Q: The target is an ATP-binding protein with this sequence: MKHEMAMTKNVRRFVGAVRELSQRGPGLEGMGLLGGEPGEGKTTTLAYVSNLVNGVYVRANACWTVTAMLAEISHELGLPRQRFKHPMINGIIGAMLMDPRPIFVDEADYLLRSTDMLDTLRDIYDMVPGACVILVGMEELAAKVRANGRFARRVTQWVEFSGLDVADAVTLASTVCEIPVGRDLVEHLHKETRGNVGRMVVGLTRIESLGRSQGLEAVDLAAWGDRQLFFDQQAGRRKNGGR
The starting design is a 75-residue minibinder: SDRQIRQLRDIREMFPEAISSGDQEEYRRVFKRIGEMLSSDVSPAIRRVLRVMIEGLSTGDPEAVAEVERAVDEL

Folding the sequences together gives this model.
């Protein structure tokens, strides 16, 4: 498997959204939200985009408090360790004023436990002209952020990842596979996974493993035969949270 | 530019009270003025002075007032 980012419609839309936020004119708001179901490539896409834009990447978890969130943002900015909120907030604002960097919060659903974490992010955002803050999480994140009117009016990019279509599935296979995979087999895999990127990558790995074990120059549906790609009974079924 | 130097001097006038008070609202007002300047292109010299101001606000150190005064005077 090659370590290349497949430029699918999901990825292209998110890259475009981040660029629009980062390059926005005066008076426009600079927050974004990325939603989607598990395995749709959100975390991998975040890593890619964060490197492109020199972003600050943090991942929320169940143990986060306001102080923990600030400590992780401070750490990613290279700031000295602090124990108290106000010095951390002031340090983050100062660093961001001198060298603005987009902040990406992965697993942002955990921020919904406490209005204080969202309010603190908003306060930091409000103090830095040109700031860009992107929340990434599950489908329900968008609905709950919309219910927070003060926060929601700052969000101008609402991106939802969905399962890949067949064209993007072919793009994925041609991008990441070292052995060519026949279109008929890519379409079979797409049907089994319903375009879920994570499951597609697992399936492509298995197809390549067969191709190498049999010394094939390419693997098509005929070569795959009636083998099972996935052993769970729910392979390929999914709901699209992005509409 | 002469406008940016005037803005910088205005911020310098606010800076001692912000530091001495320790009031987060005063800090936020100073940060806001610094951010407004950084929204436009500033010379490397002005940018360096703004960095000194930001570092002083981040630490809250009373000696930052003298550091800011020296940095502005060297422009």
How does it sit?

A: Every structure and binding outcome here is computed, not measured. The binder's helices 2 and 3 cover a mostly helical, largely nonpolar patch. Binder F31, L38 and I54 gather around target L97, with F31 also reaching I93 and I54 reaching G94 and M98. Binder Q24 hydrogen-bonds to target N90, K32 to the backbone of D126, and R47 to the backbone of M98. Binder R28 rests against target M127, and R51 against M98.

Q: Is there any binding benefit from S39->I with I54->W?

A: None; the pair is predicted to be a large liability, and no reliable pose emerges. Binder S39 only grazes target P129, but I54 fits against G94, L97 and M98. Tryptophan may be too bulky there, though neither mutation is tested alone.

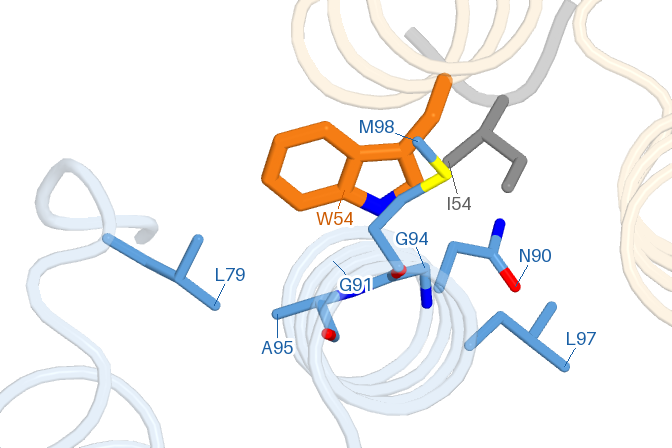
I54->W near target G94, L97 and M98, with the old side chain gray, the new one orange and target residues blue. The close-ups each come from a single predicted structure, whose polar contacts are dashed; the text goes by what most predictions agree on, which may be fewer bonds.

Q: Is Y27->F an upgrade or a downgrade?

A: A predicted upgrade, and it becomes the baseline. Either ring on helix 2 just brushes target N90, so the contacts don't explain the gain. Dropping the hydroxyl may spare a polar group from partial burial.

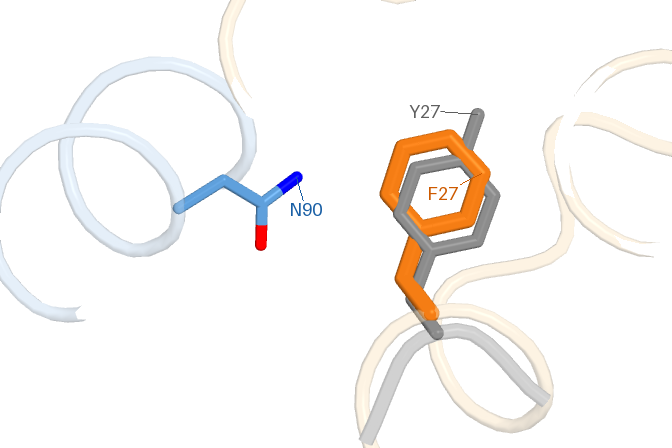
Y27->F beside target N90.

Q: Is binding worse or better with Q24->E, F27->W and S39->E?

A: Predicted binding is far worse. Binder W27 and E39 press closer to target N90 and P129, and binder L57 gains a backbone hydrogen bond to N90. But E24, while still against target H86, loses glutamine's bond to N90. That loss, the added charges or the larger ring could be responsible.

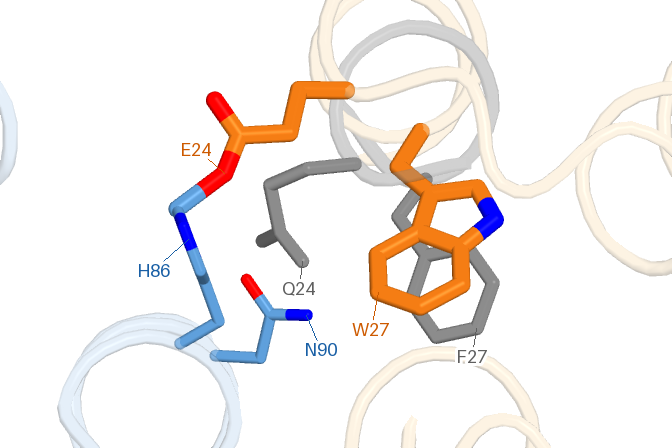
Q24->E and F27->W near target H86 and N90.

Q: Where does the candidate with Q24->N and R51->Q stand?

A: Behind the baseline, by prediction. The shorter binder N24 hydrogen-bonds to target H86 instead of N90, while Q51 keeps arginine's contact with M98. Glutamine's reach at 24 may matter, though R51->Q could share the blame.

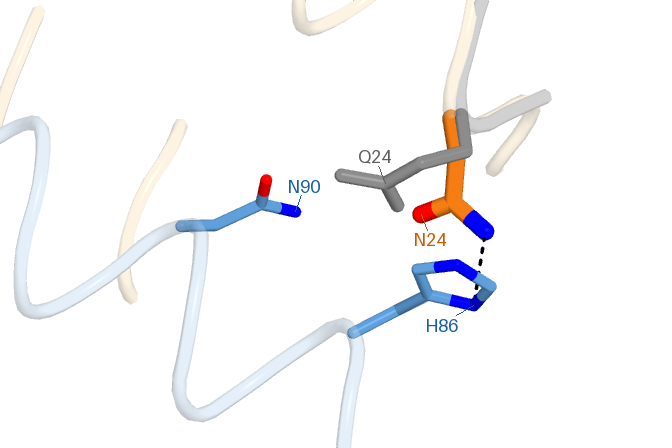
Q24->N near target H86 and N90.

Q: Tell me whether F27->I, S39->Q and S58->A leave binding better or worse.

A: Better in the model, and all three join the baseline. Binder Q39 settles against target P129, which serine only skimmed, and K32's bond to the D126 backbone, seen at the start, returns. Binder I27 and A58 still touch lightly around target N90. Glutamine's length plausibly helps, but the credit belongs to the set.

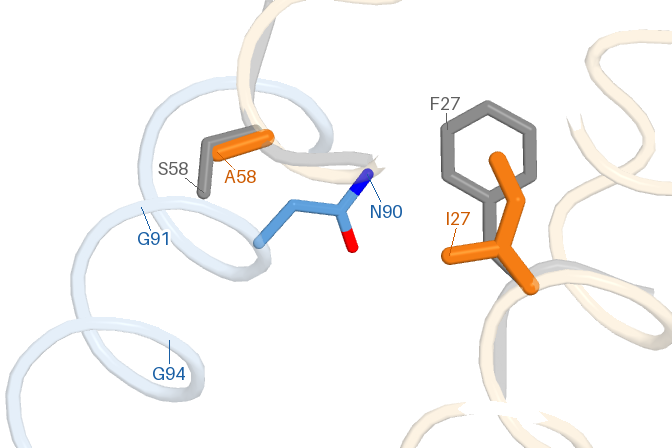
S58->A and F27->I near target N90, G91 and G94.

Q: Does binding benefit from D2->N with G35->A?

A: No, they are a predicted liability. Binder position 2, on helix 1, has no lasting target contact either way. G35 on helix 2 lies close to target L97 and P129, and alanine puts a methyl against P129. Binder F31 and A58 gain contacts with target M127 and N90, so the methyl may be nudging the helices out of their preferred fit.

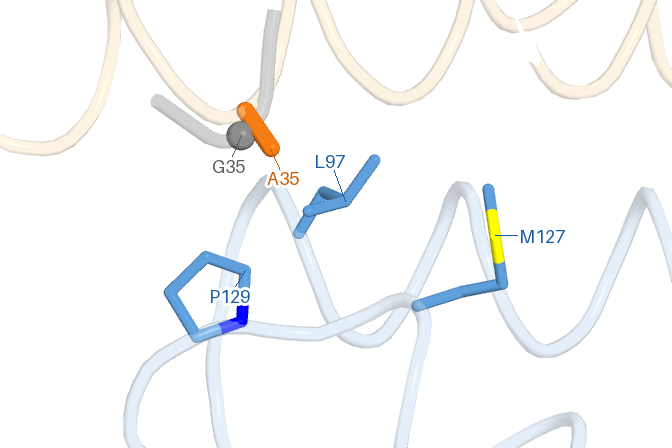
G35->A near target L97, M127 and P129.

Q: Is G35->S an upgrade or a downgrade?

A: A large predicted downgrade. Serine meets target P129 and hydrogen-bonds to the M127 backbone, and binder F31 reaches M127. However, binder K32 loses its hold on both D126 and M127. This lone mutation suggests that glycine allows a close approach that even a small side chain disrupts.

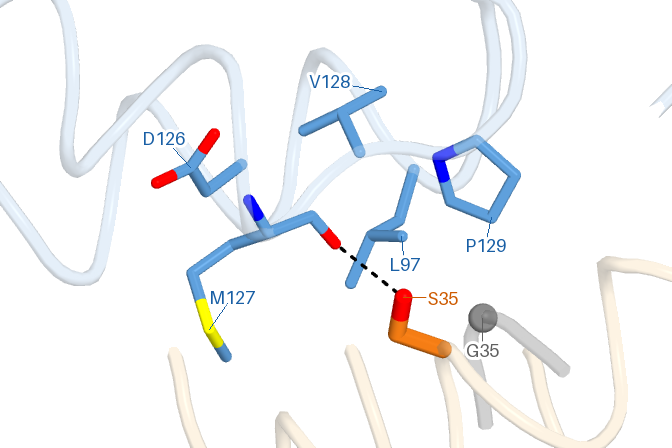
G35->S beside target L97, D126, M127 and P129.

Q: Is binding worse or better with K32->R?

A: Neither; it is predicted to be about unchanged, so lysine stays. Arginine keeps the contact with target M127 but drops the bond to the D126 backbone. That bond appears dispensable, at least with another long, positive side chain in place.

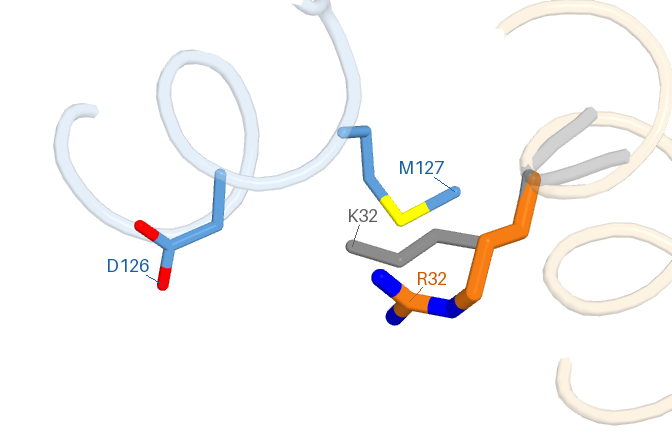
K32->R near target D126 and M127.

Q: Where do R47->S, A58->Q and V65->I put the design?

A: Behind the baseline in predicted binding, and in a different pose. Binder S47 bonds to target N90, whereas arginine held M98. Binder Q58 bonds to the D126 backbone, away from alanine's place near P87, N90 and G91. Position 65 on helix 4 stays off the interface. Losing the R47 anchor or enlarging 58 may have prompted the move.

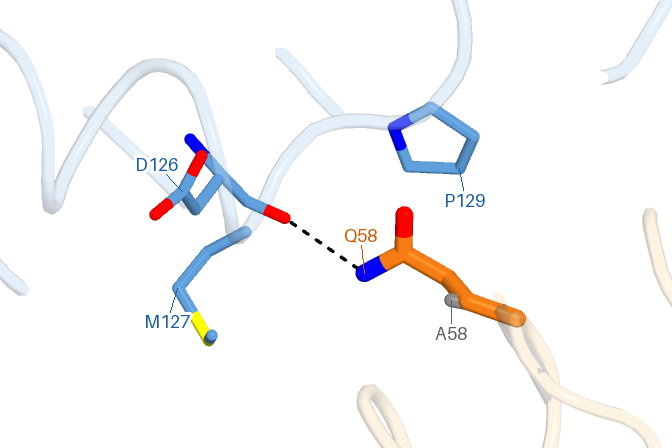
A58->Q near target D126, M127 and P129, with the old binder laid onto the new pose.

Q: Do L50->K and L57->I leave binding better or worse?

A: Far worse, the model says. Neither residue at binder position 50 holds the target, I57 loses leucine's faint touch on target N90, and binder K32's bond to D126 disappears. These changes hardly explain so large a drop. Both leucines sit in helix 3 and may support the binder's fold, which a charge or a beta-branched residue could disturb.

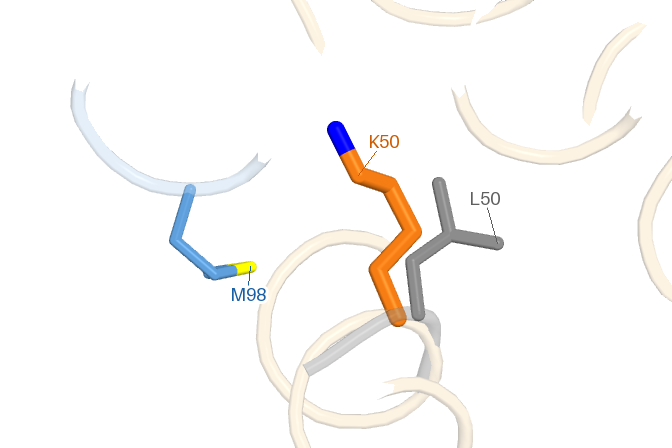
L50->K with target M98.

Q: Any binding benefit from R28->F, R51->I and A58->H?

A: No predicted benefit or harm, so the baseline stands. Binder F28 extends beyond target M127 to I89 and I93, and I51 stays against M98. Binder H58 bonds to target Q82 and leans on N90 and G91, while R47 loses its packing against M98. Gains and losses may cancel.

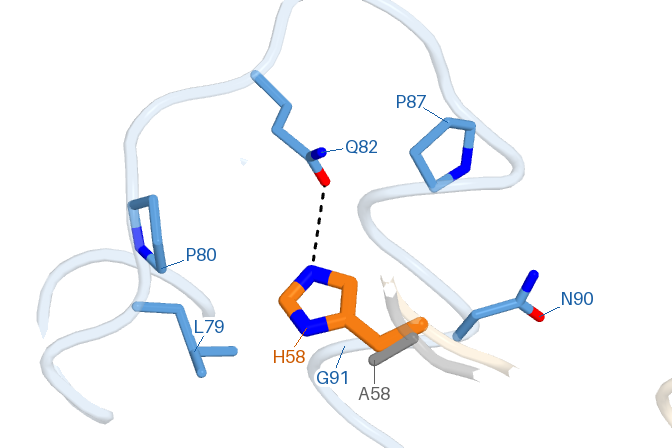
A58->H near target Q82, P87, N90 and G91.

Q: Is the candidate with K32->N, G35->L and R51->I an upgrade or a downgrade?

A: A steep predicted downgrade, with no trustworthy pose from which to read contacts. Binder I51 was tolerated in the previous candidate, which points toward the other mutations. Leucine probably crowds the space by target L97 and P129, and asparagine may lack lysine's reach to D126 and M127.

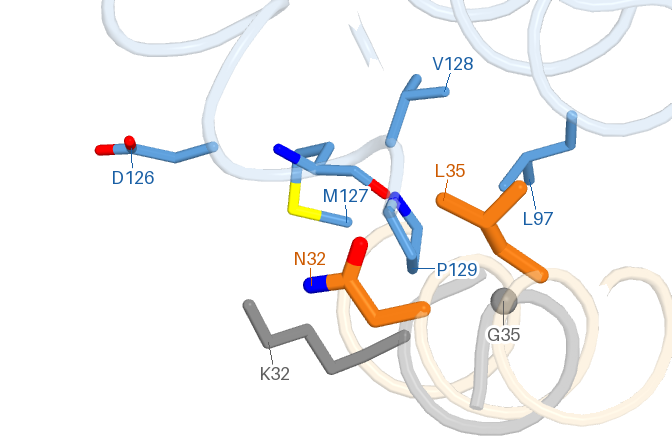
G35->L and K32->N near target L97, D126, M127 and P129, with the candidate laid onto the earlier design's pose.

Q: Is binding worse or better with R51->K?

A: Neither; the prediction is about level, and arginine stays. Both side chains lie against target M98, suggesting that their hydrocarbon stems matter more than their tips.

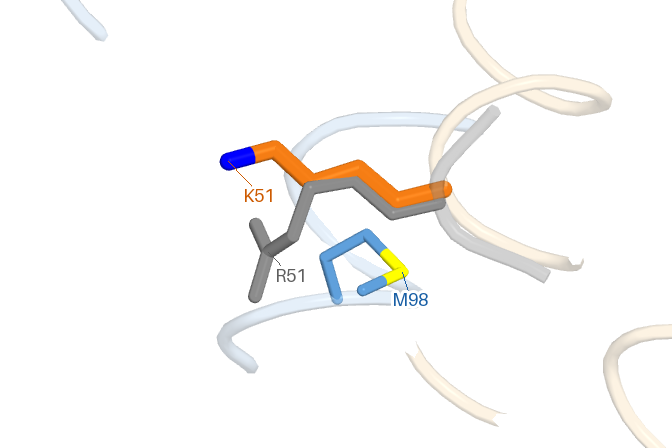
R51->K beside target M98.

Q: Where does D2->N with R28->L stand?

A: Ahead in predicted binding, and both enter the baseline. Binder N2 remains off the interface, while L28 takes over arginine's contact with target M127. An uncharged, greasy side chain should suit methionine, making L28 the likelier contributor, though it is not tested alone.

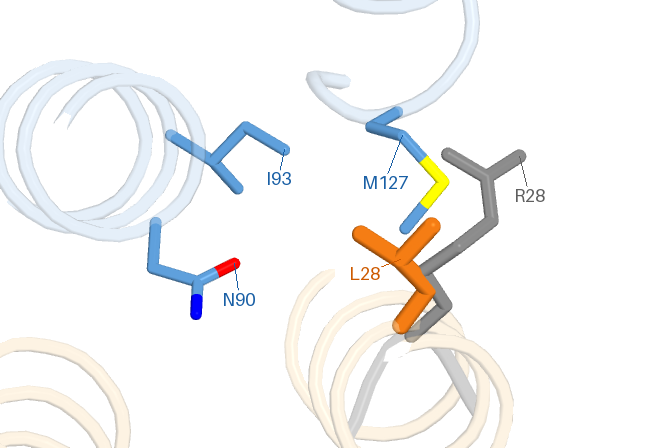
R28->L near target N90, I93 and M127.

Q: Tell me whether L28->Y, F31->V and A58->P leave binding better or worse.

A: Much worse, as modelled. Binder V31 reaches only target M127, giving up phenylalanine's spread across N90, I93, G94 and L97, and K32 loses its bond to D126. Binder Y28 adds target I89, P58 meets N90, and R51 forms a salt bridge with D99, without making up the deficit. Removing the central ring is a likely cause, and proline may also distort helix 3.

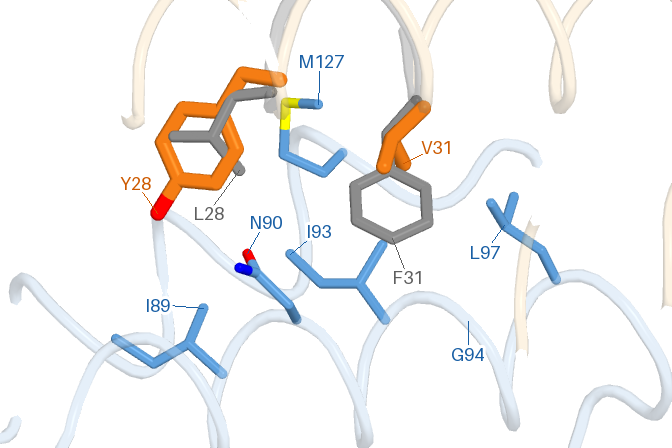
F31->V and L28->Y near target I89, N90, I93, L97 and M127.

Q: Which design comes out best overall?

A: The one carrying D2->N, Y27->I, R28->L, S39->Q and S58->A, predicted to bind far better than the start and with a confidently modelled interface: SNRQIRQLRDIREMFPEAISSGDQEEILRVFKRIGEMLQSDVSPAIRRVLRVMIEGLATGDPEAVAEVERAVDEL

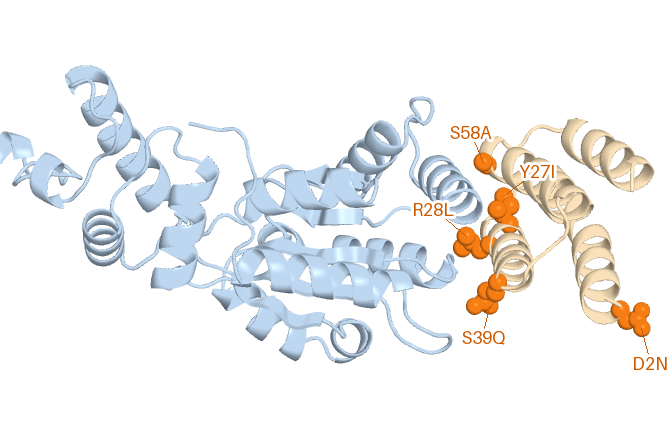
The final complex, with the target pale blue, the binder pale orange and side chains that differ from the start as orange spheres.

Q: What does this target want from a binder?

A: The predictions favor a nonpolar center, with binder F31, L38 and I54 covering target I93, G94, L97 and M98, and L28 against M127. Around it, they favor binder Q24 bonding to target N90, Q39 against P129, and R47 holding M98. Lysine or arginine serves at binder positions 32 and 51. Position 35 is best left as glycine, while 27 does well with phenylalanine or isoleucine and 58 with alanine.

They disfavor side chains at 35 and, on weaker evidence from combined mutations, tryptophan at 27 or 54, a smaller residue at 31, proline at 58, and replacing Q24, R47 or the leucines at 50 and 57. Extra contacts do not ensure better predicted binding, especially when they displace existing ones.